The target was a DUF6176 family protein.

Target sequence: MPPSVPSGMRLELSRARVLPGAEDLAREWMDMLNRRQDECVKTLSIERCAFESWFLHTESDGVTWIYWFGLTGEGGEPIDVESRLDHDHMDYMRRVKEPGWEEMQPMFMLTPDHIRAALETWGTTGMAHPTPTHHRPHRTSS

Starting minibinder sequence: SIPERRKAESQFVYDTYVGGIRKMKARGHSDEEVEEAKQYAKNALYYNWPEFFTPEQAAVISAL

Computed backbone of the complex, before any changes:
């Protein structure tokens, strides 16, 4: 990680090709996430995700790509296998994109000091305010 | 390196989903719920980490 990324956090930009003919389905997938934003927000603490965003872009060769851009802390857990939101999300992913991700090298990140302080707290606890430590498995950056 | 981190991520997710499915069974979830969770776990691992998700891991999940 570049030294400008908050300690204990990971900045990521990744992309995958949208399957030919699945471009409208990719838009439907993003519409679903926007409509269910309140459900999506509840997953951020578990994942230790400070923010995430999705982009669609069609290159000059006509290939559409879906991009994921986010900032995550250490020790985040994947969402529960029982989640209905995650089942719907995964069903879209399976139908929309080629398997795998092309991950880009992070180079630089900048925020105002008060935002950086909040991100460091989130990256440590997964919460806006510190709470007592629990025994949770840590995901290492190795 | 990015590949080493992604490998560790894939292994952590695999272990978490295997553990989660075992907990569902121990708590008396229906066979239908358990099979949905197995399919979800396999899809999540394949579509996010296809380079690290093996046929052996898929077979383990299927047999849970």
């Amino acid at each position: 990680m570049p030294p400008s990324v908050p300690s204990g956090m990971r900045l990521e930009l990744s992309r995958a090709r949208v399957l030919p003919g699945a471009e409208d389905l990719a838009r439907e997938w993003m519409d679903m996430l926007n409509r269910r934003q309140d459900e999506c927000v509840k997953t951020l603490s578990i994942e230790r995700c400070a923010f995430e965003s999705w982009f669609l872009h069609t290159e000059s060769d006509g290939v559409t790509w879906i991009y994921w851009f986010g900032l995550t802390g250490e020790g985040g857990e994947p969402i529960d296998v029982e989640s209905r939101l995650d089942h719907d999300h995964m069903d879209y992913m399976r139908r929309v994109k080629e398997p795998g991700w092309e991950e880009m090298q992070p180079m630089f990140m900048l925020t105002p000091d008060h935002i950086r302080a909040a991100l460091e707290t989130w990256g440590t606890t997964g919460m806006a305010h510190p709470t007592p430590t629990h025994h949770r498995p840590h995901r290492t950056s190795s | 390196s990015i590949p080493e981190r992604r490998k560790a991520e894939s292994q952590f997710v695999y272990d978490t989903y295997v553990g989660g499915i075992r907990k569902m069974k121990a708590r008396g979830h229906s066979d239908e719920e358990v099979e949905e969770a197995k399919q979800y776990a396999k899809n999540a691992l394949y579509y996010n980490w296809p380079e690290f998700f093996t046929p052996e891991q898929a077979a383990v999940i299927s047999a849970l």

All structures and outcomes here were computed predictions, and nothing was measured in a lab.

The Y40->F variant showed enhanced target binding in the prediction. In the binder's second helix, Y40 had rested against target residues V81, D86, H87 and M90. Phenylalanine kept these neighbours and also reached I79 and D80, while binder H29 gained a hydrogen bond to target E82. Removing the hydroxyl probably let the ring settle more comfortably into a largely nonpolar site. This variant became the best design so far.

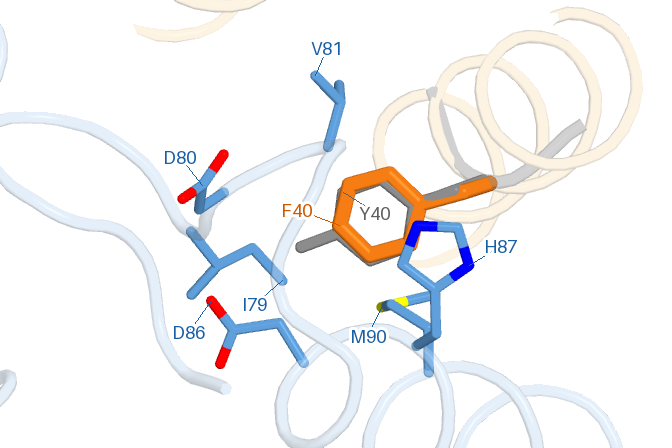
Binder Y40->F, with the old side chain in gray, the new one in orange, and target I79, D80, V81, D86, H87 and M90 in blue. These views use one predicted model apiece and draw its polar contacts as dashes; the text follows the consensus of the predictions, so the two can differ.

Under Y17->A, the predicted affinity moved upward. The tyrosine, in the binder's first helix, had touched target P78, I79 and V81 and hydrogen bonded to the I79 backbone. Alanine touched only I79, but binder V13 and T16 now reached I79 too, and binder I21 met target V81. The bulky ring may have been holding the rest of the helix away from this target loop. The substitution was carried forward along with F40.

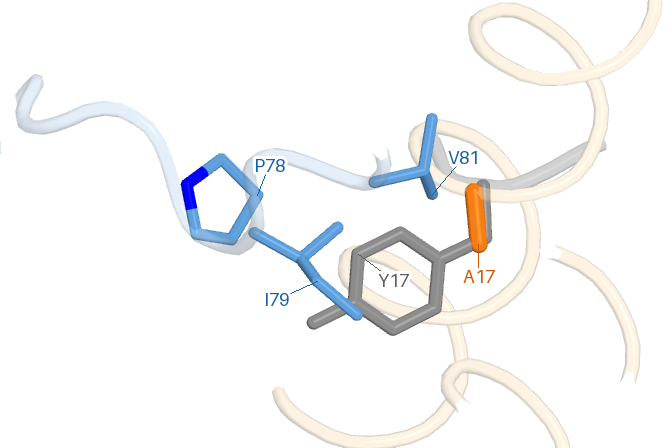
Binder Y17->A beside target P78, I79 and V81.

Following A37->E, the target was predicted to be bound less well than by the best design so far. In the second helix, A37 had only grazed target V81 and H87. Glutamate made just a faint contact with H87, while binder V13 lost target I79 and binder T16 lost both P78 and I79. A longer, charged side chain apparently found no partner here and disturbed the neighbouring helix's fit. Alanine was kept.

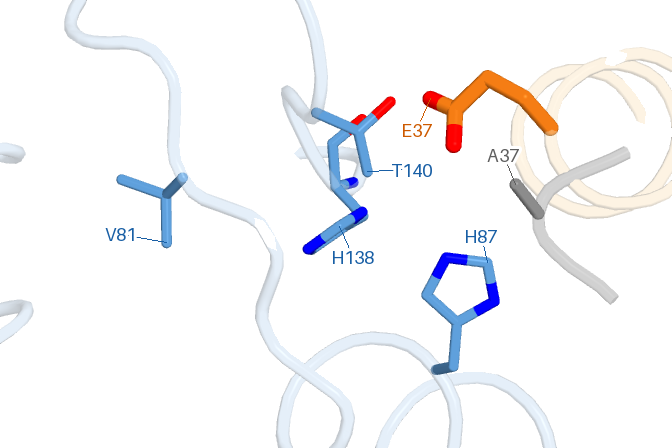
Binder A37->E with target V81, H87, H138 and T140.

The predicted binding outlook for Y47->R was strongly negative. Near the end of the second helix, Y47 had lain against target M93, R94 and P99, with its backbone hydrogen bonded to K97 and G100. The arginine variant could not be placed reliably on the target, so its contacts were unknown. Losing the ring and bringing a positive charge near target R94 were plausible causes. The substitution was dropped.

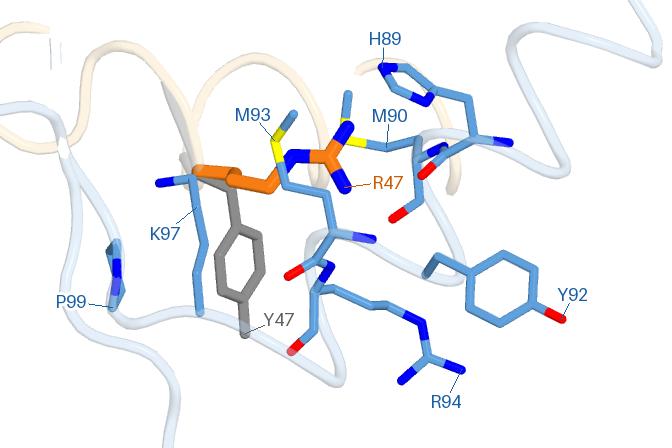
Binder Y47->R, laid onto the earlier design's pose, with target residues including M90, M93, R94, K97 and P99.

The T16->V variant preserved predicted binding. Threonine, in the first helix, had contacted target P78 and I79, whereas the similarly sized valine only brushed I79. Exchanging a hydroxyl for a methyl group thus bought no extra nonpolar contact, and the lighter touch had no evident cost. T16 stayed.

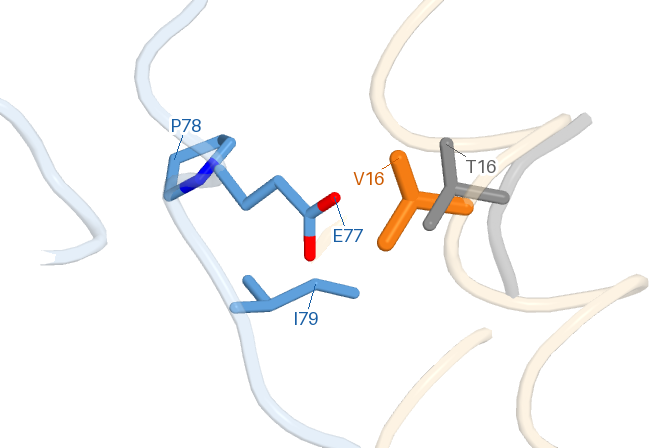
Binder T16->V near target E77, P78 and I79.

With F12->R, the computed affinity rose. Both side chains leaned on target P78 from the first helix, and in the variant binder V13 also gained contact with that proline. Arginine's aliphatic stem may have stood in for the ring while its charged tip suited the surrounding water. No new salt bridge appeared, however, and the contacts explained the gain only in part. R12 joined A17 and F40 in the best design so far.

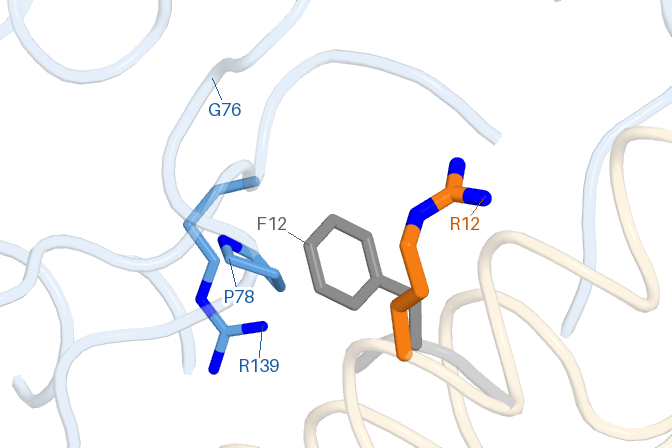
Binder F12->R with target G76, P78 and R139.

After A37->N, the binder was expected to hold the target less well than the best design so far did. Alanine had by now settled against target V81. Asparagine kept that contact and hydrogen bonded to target H87, which binder E36 also reached. Elsewhere, binder M24 lost target V81, and the bond from binder H29 to target E82 disappeared. As with glutamate, a larger residue at position 37 seemed to unsettle nearby contacts, and A37 was retained.

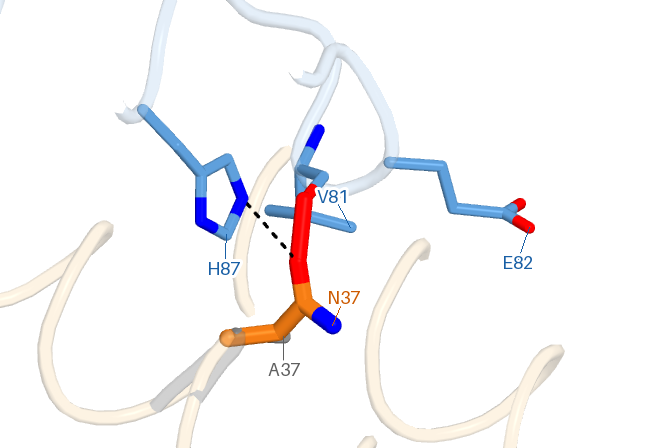
Binder A37->N next to target V81, E82 and H87.

For F40->W, the modelled binding outlook was sharply negative. F40 had nestled among target I79, V81, D86, H87, M90 and P137. Tryptophan exchanged P137 for D80 and added a hydrogen bond to the D86 backbone. Binder R12 also bonded to the backbone of target G76 and binder E36 met target H87, although binder I21 lost target V81. These changes did not account for so large a drop. Since phenylalanine also outperformed tyrosine, the site probably suited a compact, wholly nonpolar ring. F40 remained.

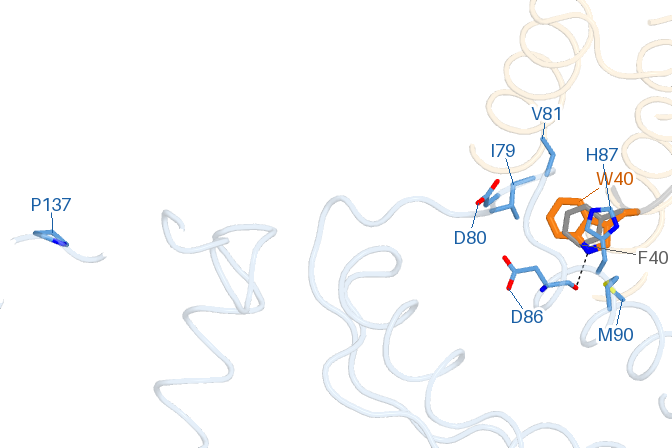
Binder F40->W among target I79, D80, V81, D86, H87, M90 and P137.

In the W49->Y variant, modelled binding was maintained. W49, in the loop after the binder's second helix, had made only glancing contact with target H138, S141 and S142, and tyrosine had no consistent partner. Those touches on the target's tail presumably contributed little. The substitution was not adopted.

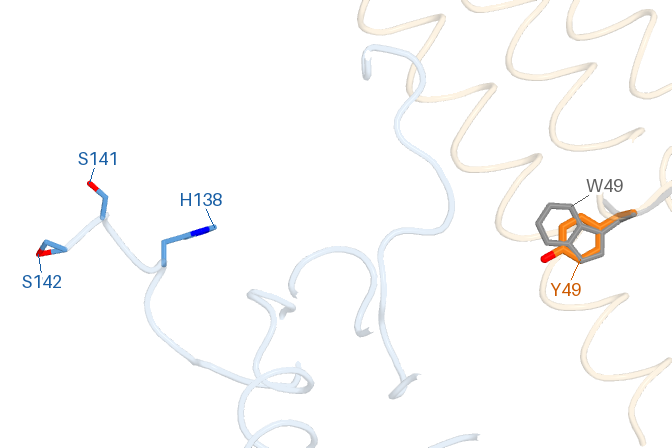
Binder W49->Y with target H138, S141 and S142.

Under R6->K, the predicted affinity hardly moved. Early in the first helix, arginine had skimmed target W101, E103 and S142. Lysine kept the positive charge, formed a salt bridge with E103 and hydrogen bonded to the W101 backbone. Such polar bonds compete with water, which may be why they brought no clear benefit. R6 was left in place.

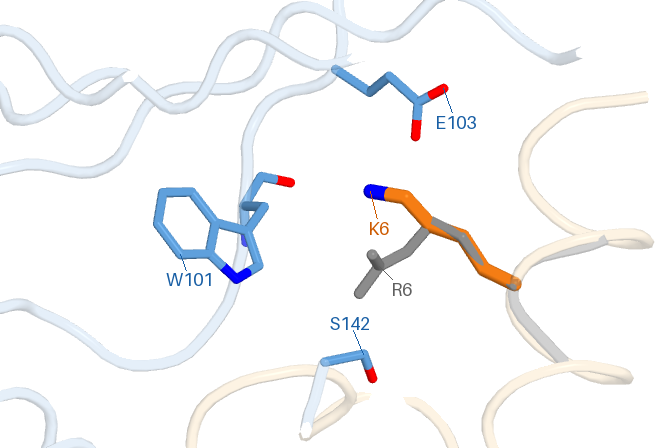
Binder R6->K near target W101, E103 and S142.

Following Y47->D, the target was bound more weakly in the prediction than by the best design so far. Aspartate preserved the backbone hydrogen bonds to target K97 and G100 and formed a salt bridge with R94, to which binder N43 now bonded as well. But the tyrosine's contacts with target M93 and P99 were gone, and binder M24 lost target V81. A complementary charge fared less badly than arginine had, yet apparently could not replace the broad surface of the ring. Y47 was kept.

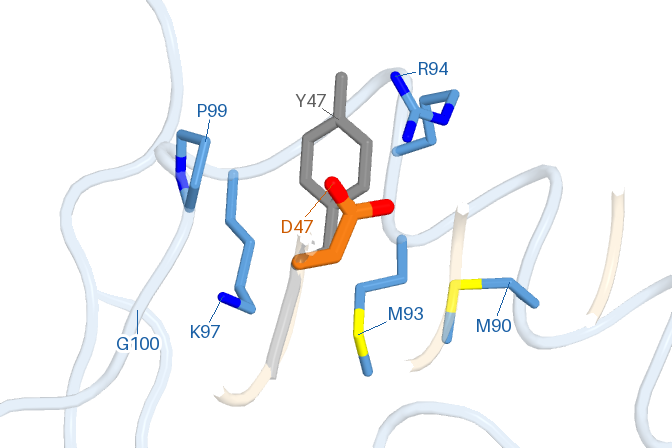
Binder Y47->D with target M90, M93, R94, K97, P99 and G100.

The computed binding outlook for G20->I was negative. This glycine in the first helix had scarcely met target V81. Isoleucine pressed against it directly, but binder I21 and M24 both lost their contact with it, and binder H29 lost its bond to target E82. A new contact between binder E36 and target H87 did not compensate. The branched side chain probably occupied room that the target loop needed, and glycine stayed.

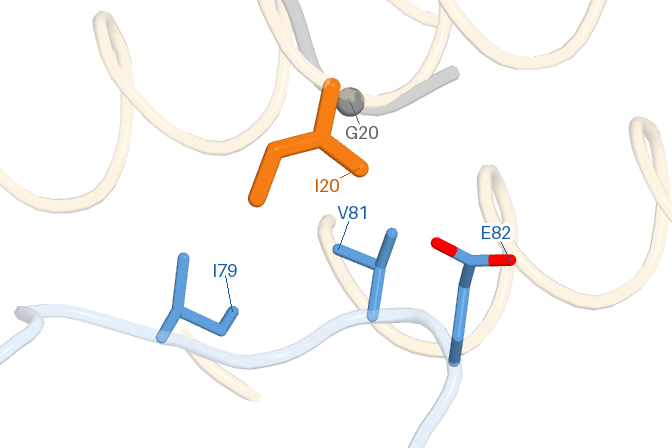
Binder G20->I beside target I79, V81 and E82.

The W49->F variant left predicted binding essentially intact. In place of tryptophan's light contacts with target H138, S141 and S142, phenylalanine brushed T140 and S142. Together with the tyrosine result, this suggested that the choice of aromatic ring mattered little in this binder loop. The design kept W49.

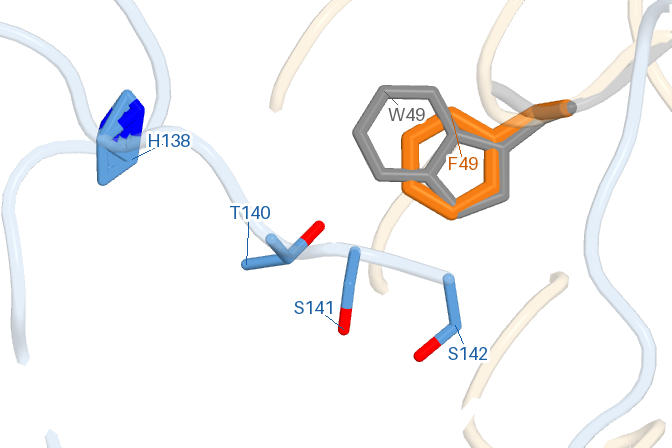
Binder W49->F with target H138, T140, S141 and S142.

With Y46->H, the modelled affinity held roughly level. Both rings sat against target P99 from the second helix, so the smaller, more polar histidine seemed sufficient to cover the proline. Binder M24 lost contact with target V81 without a noticeable penalty. The substitution was not carried forward.

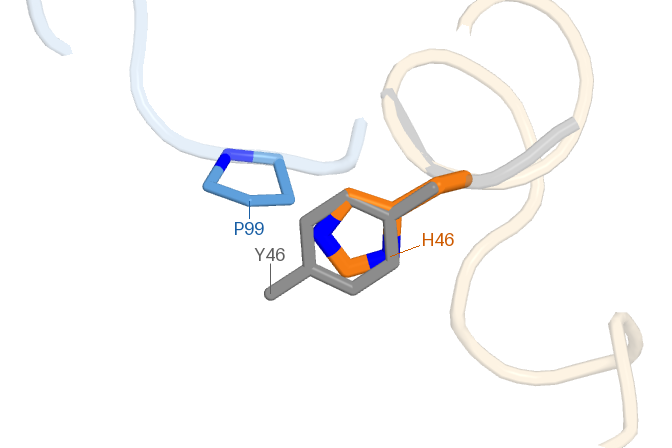
Binder Y46->H next to target P99.

After I21->M, the target was expected to be bound about as well as by the best design so far. Methionine took over isoleucine's contact with target V81 from the first helix, although binder M24 no longer reached that valine. Either hydrophobic side chain appeared able to serve here, and I21 was retained.

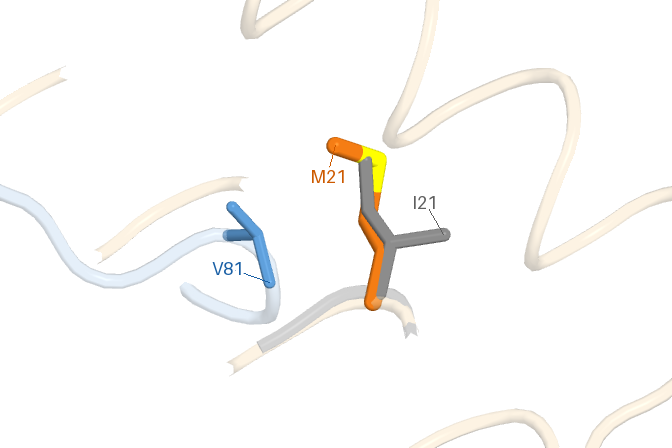
Binder I21->M beside target V81.

For G20->F, the predicted binding outlook was unfavorable. Where glycine had only grazed target V81, phenylalanine spread over D80, V81 and E82, and binder R12 gained a hydrogen bond to the backbone of target G76. As with isoleucine, though, binder I21 and M24 were both parted from V81. The two results suggested that the empty space above G20 was useful because it let the target loop come close. The variant was set aside.

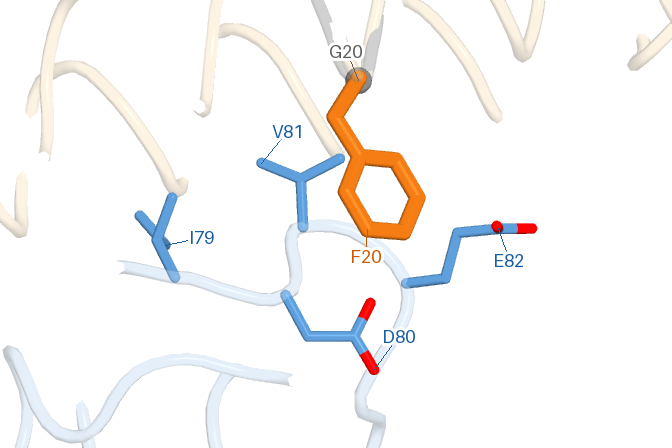
Binder G20->F with target I79, D80, V81 and E82.

The E9->W variant had about the same computed binding as the best design so far. Glutamate, in the first helix, had formed a salt bridge with target R10, while tryptophan lay against target P78 instead. The nonpolar contact may have offset the lost charge pair, or neither may have mattered much. E9 stayed.

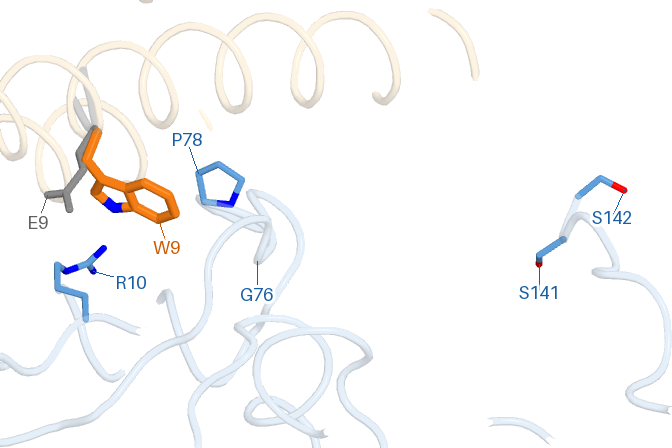
Binder E9->W with target R10, G76, P78, S141 and S142.

Under N43->D, the expected affinity showed no real shift. Asparagine, in the second helix, had rested on target M90. Aspartate instead paired with target R94, and binder M24 lost target V81. As at position 6, adding a salt bridge gave no net advantage, perhaps because other contacts were given up for it. N43 was kept.

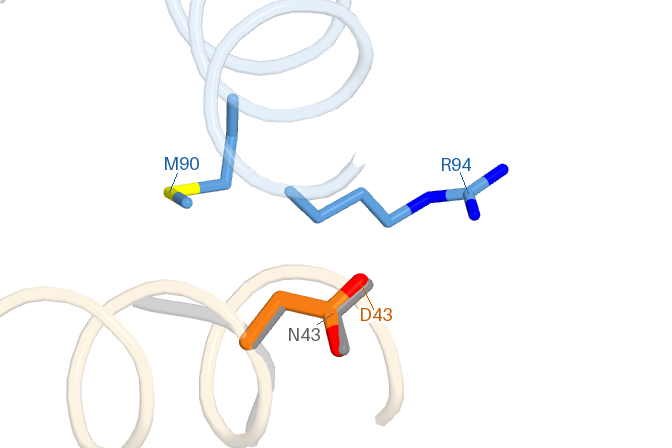
Binder N43->D near target M90 and R94.

Following E36->G, the binder was predicted to hold the target about as well as the best design so far did. Glutamate and glycine alike made only marginal contact with target H87 from the second helix, so the side chain seemed dispensable at the interface. Glycine generally destabilizes helices, but no such cost was apparent in this comparison. The substitution was not taken up.

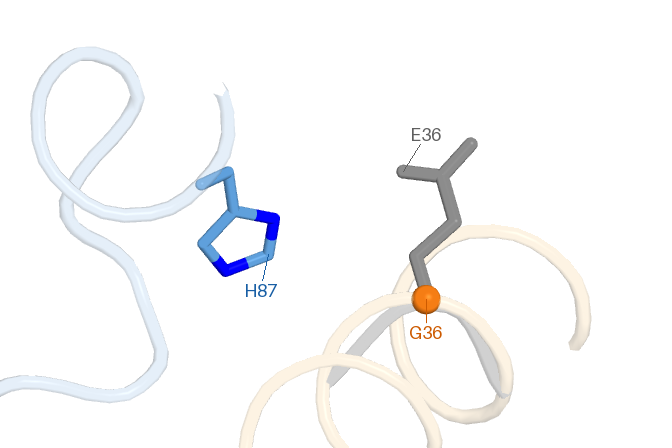
Binder E36->G beside target H87.

The best design overall combined Y40->F, Y17->A and F12->R. It was predicted to bind far better than the starting design, and its interface was modelled with confidence.

Final sequence: SIPERRKAESQRVYDTAVGGIRKMKARGHSDEEVEEAKQFAKNALYYNWPEFFTPEQAAVISAL

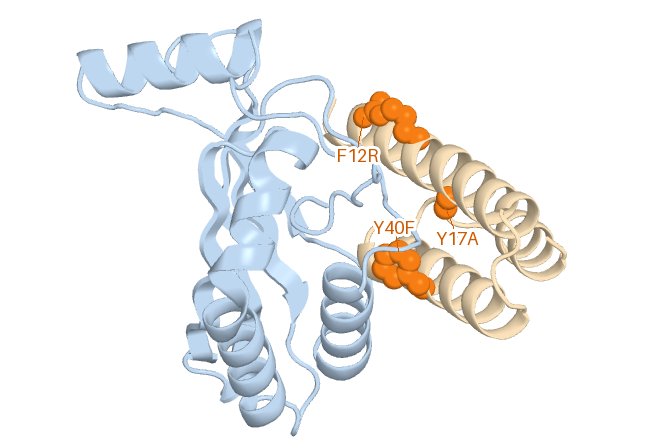
The whole final complex, with the target in pale blue, the binder in pale orange, and the substituted binder side chains R12, A17 and F40 as orange spheres.

Taken together, the predictions favored a binder anchored by two aromatic residues on its second helix. Position 40 did best with phenylalanine, set between target I79 and V81 and the helix carrying D86, H87 and M90. Position 47 did best with tyrosine, lying across target M93, R94 and P99 with backbone hydrogen bonds to K97 and G100.

Along the target loop from P78 to E82, the predictions favored small binder residues at A17, G20 and A37. These appeared to leave room for binder V13, T16, I21 and M24 to meet the loop's nonpolar side chains, and for binder H29 to bond to E82. Arginine was preferred to phenylalanine at binder position 12, beside target P78. Salt bridges from binder R5, E9 and R27 to target E103, R10 and E82, respectively, were also present, though the only one tested, at E9, was replaceable. Binder positions 6, 16, 21, 36, 43, 46 and 49 likewise tolerated the substitutions tried.

The predictions argued against tyrosine and especially tryptophan at position 40, against a charged residue in place of the ring at 47, and against added bulk at 17, 20 or 37. They favored a close nonpolar fit to this target over extra hydrogen bonds or salt bridges gained at its expense.